A lone tryptophan sits on a helix of the target, an ABM domain-containing protein from Actinomycetes. Around it spreads a largely helical binding site, with a proline, small alanines and serines, and several charged side chains. The binder is a nanobody of 119 residues.

Target sequence: MSVQIVRFRTSPEQATAVAEQIRAVFSAVRATAPQGMHYTALRETDQPVFTPILELSDGAENPLPSIPSAAAFRDWLPSRTGDYPVPRSCTIVGRYSA

Starting nanobody sequence: EVQLVESGGGLVQPGGSLTLSCAASGSISNLYAMAWYRQAPGKKRELVAGIINDGSTNYMDSVKGRFTISRDNAKNSVYLQMNSLRAEDTAVYYCAAVKIVPDKSRDYWGQGTLVTVSS

This is the structural model for those sequences.
């Protein structure tokens, strides 16, 4: 199991558009239905700060580059962020699901 | 629906050039992005080049400086100019299009065109 996390900020003026594009990417991900992936994108309630979280099962490759909507979003996003987001690899130290 | 038809593939010698074309038809009024992917035998499909509706482009590292993506909105077409071709560029090349509105998107694929780079 591998986990990558990115955190980035947008301007307040761009935050709604970024959230809309993230939801559009998730619609393409759902339609593609890739296996071995858990994918979540968060926005802080009161700030234009976004945190995509990608979990991949062992042996699974990241499917996002092969999904055209997701690749297009990656190319679209840099002109709307104030930060230089750096993907960080993480290890799961705990998880609970009901 | 969006239909994509690729053309321009063929056999070419190393160092040669080809231009791939992809014509879009159908419900094409809001195409957000178009892209070229390729798949070599035994390999996964990989993004080669993309162009979004603001004109921004992106290229995989191994093709930068050799390949150019462009779009002709009047013809609803996207092109891939491939120069300085190498054996490793041999693959089936697929056109993809992204139709997007807020919160929703659809990805469309062409049937592919074969490019063979061989002596």
């Amino acid at each position: 199991m591998s986990v990558q996390i990115v955190r980035f900020r947008t301007s307040p003026e761009q935050a709604t558009a970024v959230a809309e594009q993230i939801r559009a990417v998730f619609s393409a991900v759902r339609a593609t239905a890739p296996q071995g992936m858990h994918y979540t994108a968060l926005r802080e309630t009161d700030q234009p700060v976004f945190t995509p979280i990608l979990e991949l099962s062992d042996g699974a490759e990241n499917p996002l580059p092969s999904i055209p909507s997701a690749a297009a979003f990656r190319d679209w996003l840099p002109s709307r962020t104030g930060d230089y987001p750096v993907p960080r690899s993480c290890t799961i130290v705990g998880r609970y699901s009901a | 629906e969006v239909q994509l038809v690729e053309s321009g593939g063929g056999l070419v010698q190393p160092g040669g050039s080809l231009t791939l074309s992809c014509a879009a038809s159908g419900s094409i009024s809001n195409l957000y992005a178009m892209a070229w992917y390729r798949q070599a035998p035994g390999k996964k499909r990989e993004l080669v080049a993309g162009i979004i509706n603001d004109g921004s482009t992106n290229y995989m590292d191994s093709v930068k400086g050799r390949f150019t993506i462009s779009r002709d909105n009047a013809k609803n077409s996207v092109y891939l100019q491939m120069n300085s071709l190498r054996a490793e560029d041999t693959a089936v090349y697929y056109c993809a299009a992204v139709k997007i509105v807020p919160d929703k998107s659809r990805d469309y694929w062409g049937q592919g065109t074969l490019v063979t780079v061989s002596s």

Every structure here is a computed model of the two proteins together, and every binding outcome is a prediction from those models, with nothing measured. Numbering runs sequentially along each chain and follows no antibody scheme. Each variant carries substitutions in the nanobody and is compared with the parent sequence, the best design so far, which it replaces only if it ranks higher.

Q: Would the D103S and D107M variant hurt the binder's predicted grip on the target?

A: Yes, it is predicted to weaken binding greatly. Both aspartates lie in CDR3. D103 forms a salt bridge with target R23, while D107 rests against target P68 and S69 and hydrogen bonds to that serine's backbone and side chain. Serine lacks the charge for the bridge, and methionine is a poor hydrogen-bond partner. The variant has no reliable modelled pose, however, and the blame cannot be divided between the substitutions.

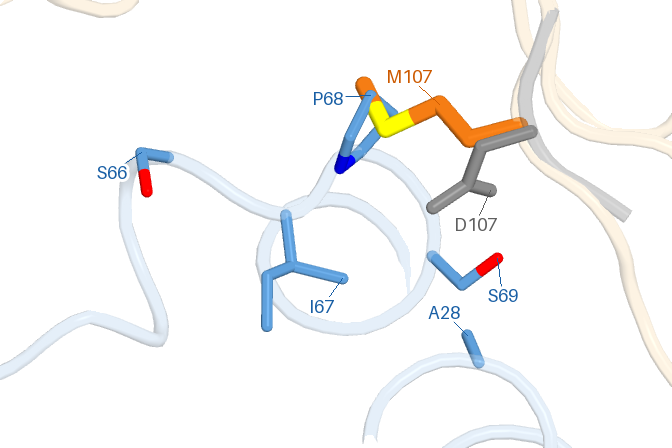
D107M overlaid on the parent pose near target P68 and S69, with the old side chain gray, the new one orange and target residues blue. In every panel, a dashed line is a polar contact in that particular model; the text counts only contacts that most of the models share.

Q: For the Y32F variant, which way does predicted binding move, if at all?

A: Upward: predicted binding improves. In CDR1, Y32 lies against target A72 and W76 and hydrogen bonds to the tryptophan. Phenylalanine keeps the packing and gives up the bond. A plausible reading is that the ring does the useful work, while the hydroxyl costs more to take out of water than its bond repays. Y32F joins the parent sequence.

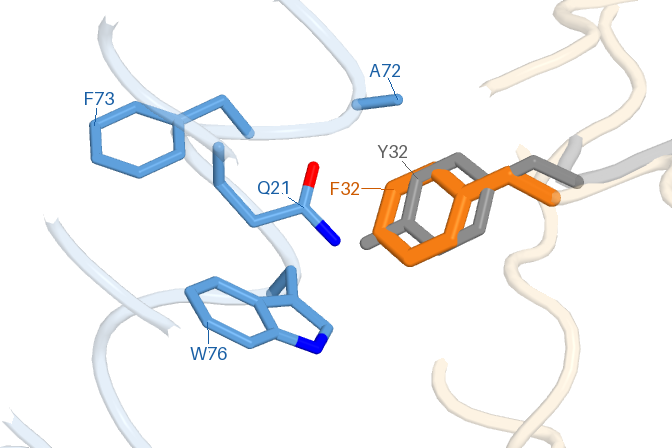
Y32F beside target Q21, A72, F73 and W76.

Q: Is the V98Q and D107V variant an improvement over the parent sequence?

A: No, it is a large step backward in predicted binding. In the parent, these CDR3 residues both lean on target P68 and S69. Glutamine puts a longer, polar chain at 98, and valine at 107 cannot reproduce the aspartate's hydrogen bonds to S69. Either could matter, and the model offers no dependable arrangement of the complex to inspect.

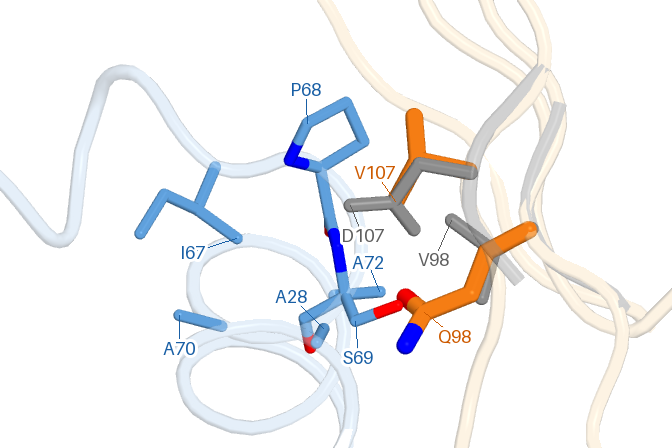
V98Q and D107V overlaid on the parent pose near target P68, S69 and A72.

Q: What happens to predicted affinity with I52F?

A: It falls sharply. In CDR2, I52 sits against target A72, D75 and W76. Phenylalanine touches the same residues, but the salt bridge from binder D54 to target R80 disappears. The bulkier ring may nudge the loop out of position, so it pays to check a substitution's neighbours as well as its own contacts.

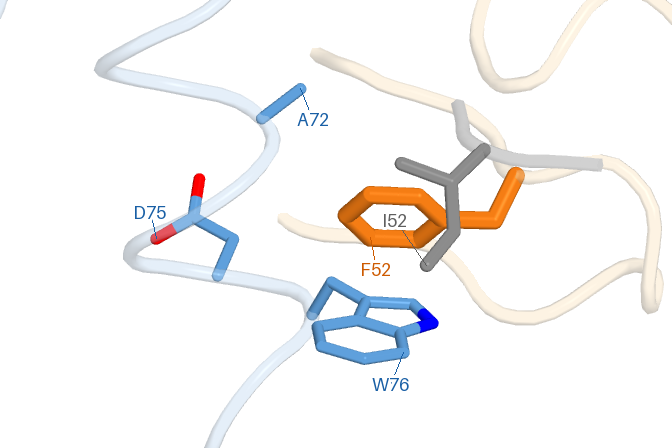
I52F beside target A72, D75 and W76.

Q: Would the K104N and D107N variant loosen the binder's modelled hold?

A: Yes, predicted binding is far weaker, and no trustworthy pose emerges. In CDR3, K104 only grazes target A24 and S27, so suspicion falls mainly on D107 and its hydrogen bonds to target S69. Asparagine has nearly the shape of aspartate, but it drops the charge and swaps an acceptor for a donor. That explanation remains an inference, since both positions change together.

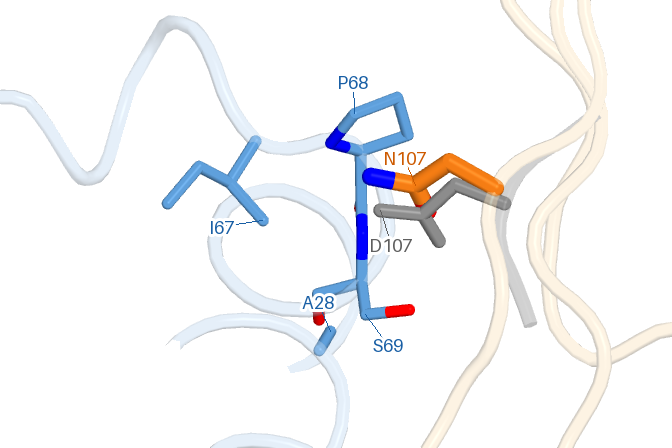
D107N overlaid on the parent pose near target A28, I67, P68 and S69.

Q: In which direction, if any, does S105A shift predicted binding?

A: Upward: the variant is predicted to bind better. S105, in CDR3, hydrogen bonds to target S69 and the backbone of target A24. Alanine loses the S69 bond but still nestles against A24, now with a backbone-to-backbone hydrogen bond, and keeps its backbone bond to target S27. A methyl group seems to suit this close approach to the helix better than a side chain bearing a hydroxyl. S105A is carried forward.

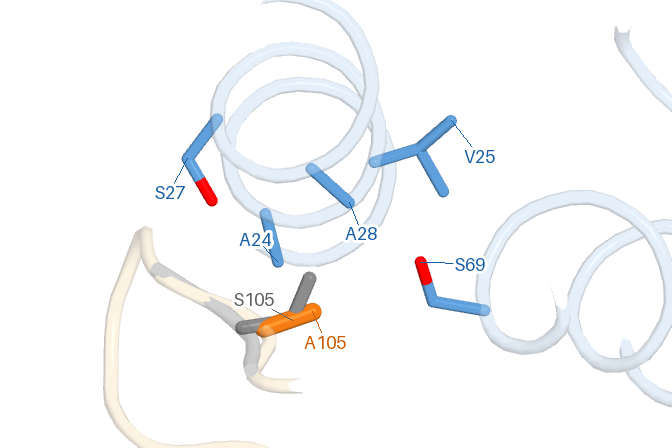
S105A among target A24, S27, A28 and S69.

Q: Does the A96L variant improve on the parent sequence?

A: No, predicted binding is much worse. A96, at the base of CDR3, meets the ring of target P68, as do binder Y37, V98, D107 and W109. With leucine, the model cannot place the nanobody with confidence. The likely reason is that this crowded cradle around the proline has room for a methyl group and little more.

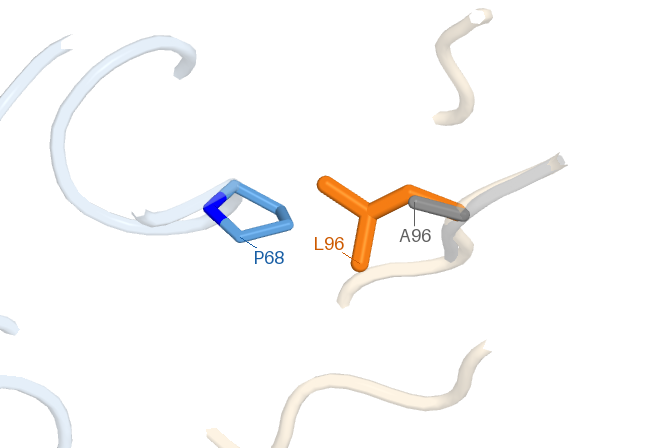
A96L overlaid on the parent pose beside target P68.

Q: How does predicted affinity respond to N58S?

A: It holds about steady. N58, in CDR2, both touches target D75 and hydrogen bonds to it. The shorter serine keeps a hydrogen bond but loses the packing, while binder K104 settles against target S27 elsewhere. These differences may be minor or may cancel, and the parent sequence keeps N58.

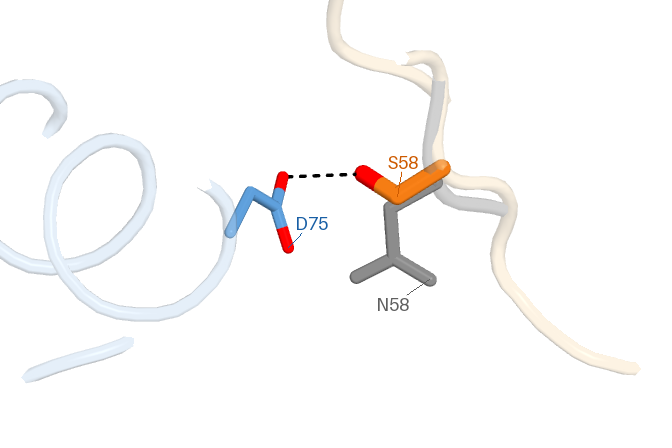
N58S beside target D75.

Q: Would the I52L variant hurt the predicted grip?

A: No, binding is expected to stay about the same. Leucine covers target A72, D75 and W76 as isoleucine does, and binder D54 keeps its salt bridge. Set beside I52F, this suggests that the CDR2 position accepts different branching as long as the size stays similar. I52 remains.

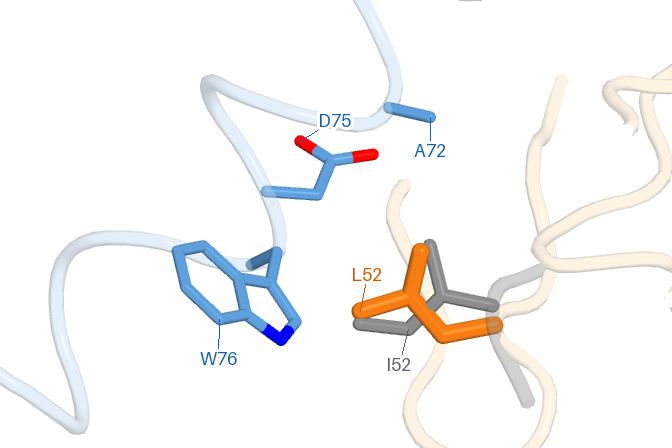
I52L beside target A72, D75 and W76.

Q: For the T57I and P102G variant, what is the direction of any change?

A: Upward: modelled binding improves. Position 57, in CDR2, has no lasting contact with the target before or after. P102, in CDR3, has none either, and glycine there only brushes target E20 and A24.

The surrounding loop does rearrange. The backbone-to-backbone bond with target A24 passes from binder A105 to D103, while binder I100 loses its packing against target Q21 and D103 its packing against target R23. Glycine may let the loop relax into a shape that proline forbids, but the contacts do not clearly explain the gain, and neither substitution is tested alone. Both enter the parent sequence.

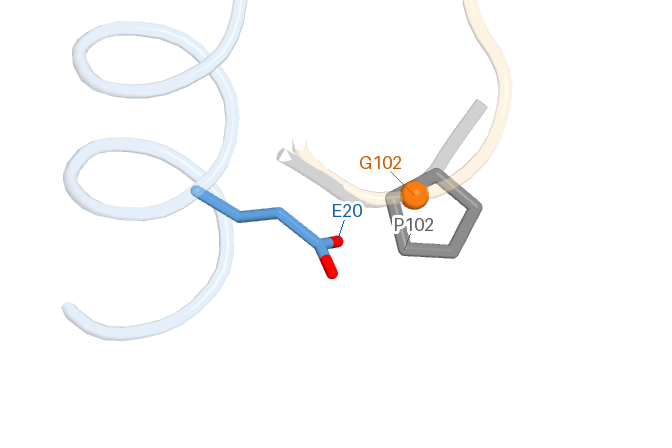
P102G near target E20.

Q: Is the I100Q variant a better predicted binder than the parent sequence?

A: No, it is on par. I100, in CDR3, now only skims target Q21 and A24. Glutamine hydrogen bonds to Q21 and rests on A24, and binder D103 regains its packing against target R23. The added contacts bring no clear benefit, perhaps because restraining and dehydrating a flexible polar chain has its own cost. I100 stays.

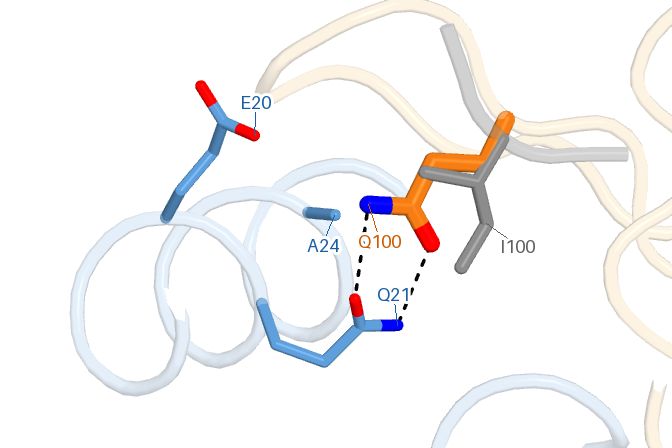
I100Q beside target E20, Q21 and A24.

Q: What does V98L do to predicted affinity?

A: Predicted affinity drops steeply. Valine at this CDR3 position fits against target P68 and S69, whereas leucine keeps only S69. Binder D107 also loses its packing and side-chain hydrogen bond with S69, and renewed packing of binder D103 against target R23 does not make up for it. The longer side chain appears to disturb a close fit.

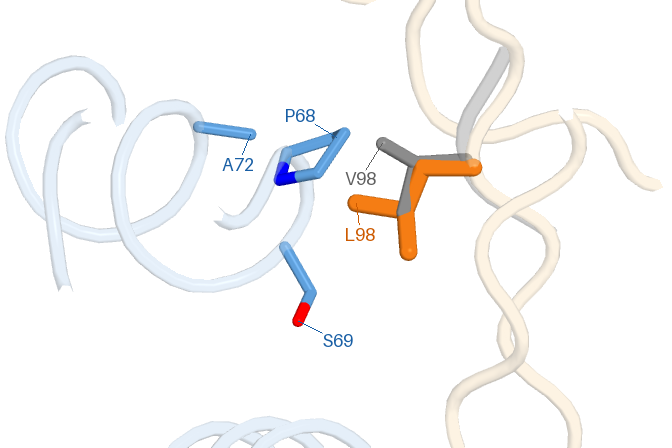
V98L beside target P68, S69 and A72.

Q: Would the D103N and D107V variant weaken the binder's computed hold?

A: Yes, predicted binding suffers badly, and the model finds no convincing pose. In CDR3, asparagine removes the charge that pairs with target R23, and valine removes the carboxylate that bonds to target S69. Every variant so far that replaces D107 fares this way, whatever accompanies it, which points toward that position as the cause.

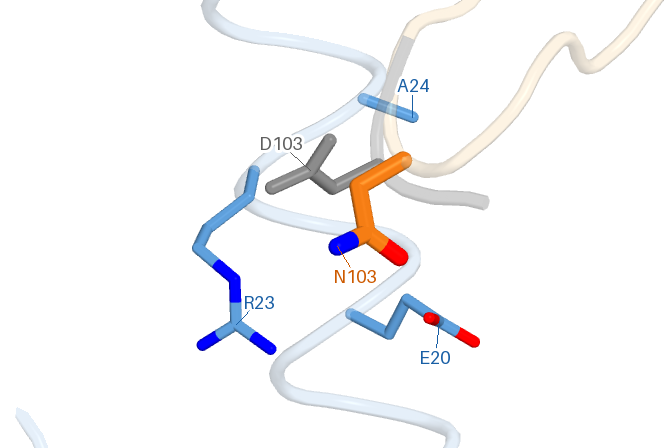
D103N overlaid on the parent pose near target E20, R23 and A24.

Q: Which way, if either, does the N58R and D103I variant move predicted binding?

A: There is no clear change in the prediction. In CDR2, R58 forms a salt bridge with target D75 but also lies against the like-charged target R74. In CDR3, I103 gives up the bridge to target R23, packs against target E20 and R23, and keeps the backbone bond to target A24. Gains and losses may offset each other, and neither substitution is kept.

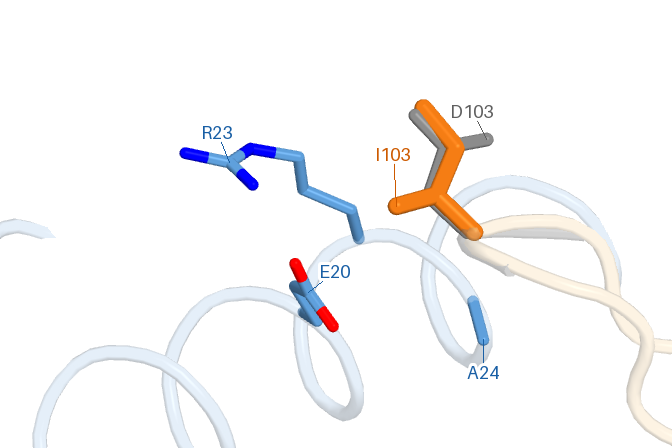
D103I beside target E20, R23 and A24.

Q: Is the V98T variant an advance on the parent sequence?

A: No, predicted binding is roughly level. Threonine stays against target S69 and hydrogen bonds to its backbone, though it loses valine's packing with target P68. Leucine loses that packing too, so its much poorer result probably reflects its bulk and its disturbance of binder D107, which the valine-sized threonine avoids. V98 is retained.

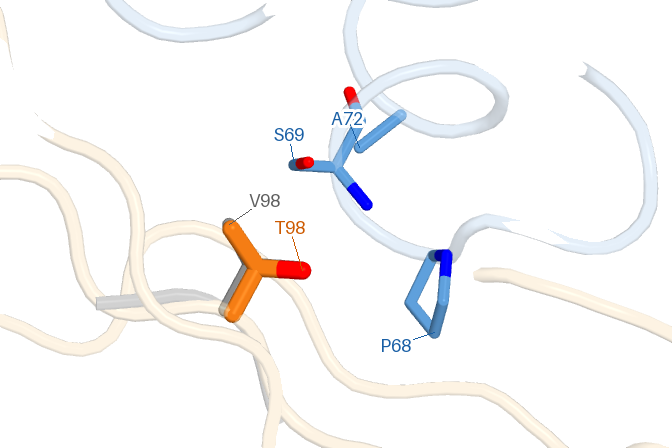
V98T beside target P68, S69 and A72.

Q: How does predicted affinity respond to I52F in the current parent sequence?

A: It falls. I52 now touches target A72 and D75, and phenylalanine extends that reach to target W76. Yet the salt bridge between binder D54 and target R80 is lost again. The setback is less severe than before, but the same loss in two backgrounds supports the idea that the ring displaces a useful CDR2 neighbour.

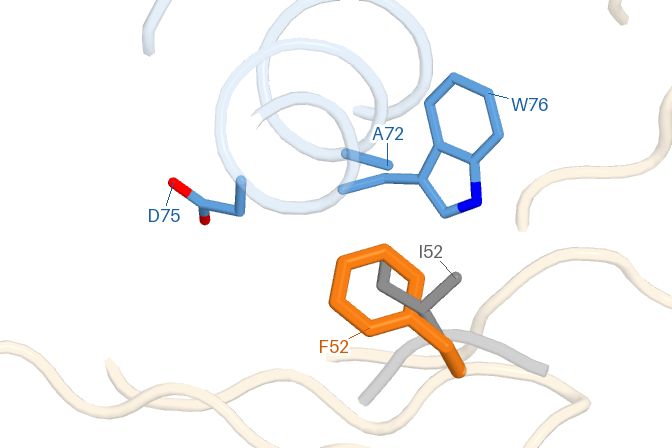
I52F with target A72, D75 and W76 alongside.

Q: Would the D103N and R106G variant hurt the binder's predicted grip?

A: No, binding is expected to hold steady. In CDR3, N103 loses the salt bridge but lies against target R23 and keeps the backbone bond to target A24. R106 hardly reaches target S69, so glycine has little contact to lose. The tolerance of D103N here suggests that D107V drives the large drop when those two are paired. The parent sequence is unchanged.

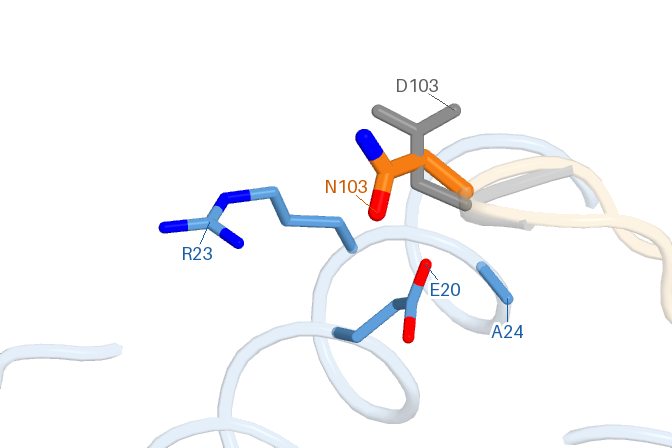
D103N beside target E20, R23 and A24.

The best design of the series carries Y32F, T57I, P102G and S105A. It ranks far above the starting nanobody in predicted binding, and its interface is modelled with confidence.

Final nanobody sequence: EVQLVESGGGLVQPGGSLTLSCAASGSISNLFAMAWYRQAPGKKRELVAGIINDGSINYMDSVKGRFTISRDNAKNSVYLQMNSLRAEDTAVYYCAAVKIVGDKARDYWGQGTLVTVSS

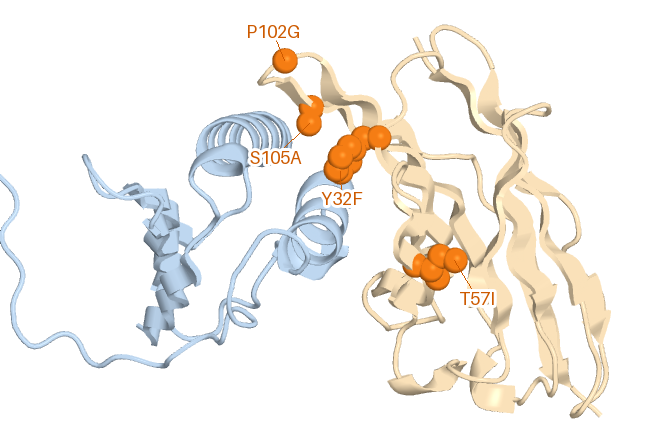
The whole final complex, with the target pale blue, the binder pale orange and the side chains that differ from the start as orange spheres.

Against this target, the predictions favor above all a close fit around target P68 and S69. That means a small alanine at binder position 96, valine or the similarly sized threonine at 98, and aspartate at 107 to hydrogen bond with the serine, although D107 is only ever replaced alongside another residue. Binder framework residues Y37 and W109 complete the cradle around the proline, and K44 pairs with target E61, but no variant tests them.

Near target A72 and W76, the models prefer phenylalanine to tyrosine at binder position 32, and a medium aliphatic chain at 52 that leaves binder D54 paired with target R80. Along the helix bearing target A24, they favor alanine over serine at binder position 105, and glycine at 102 in combination with isoleucine at 57. Binder positions 58, 100, 103 and 106 look more forgiving, and the salt bridge to target R23 appears dispensable. What the predictions warn against is added bulk at binder positions 52, 96 and 98, and giving up the aspartate at 107.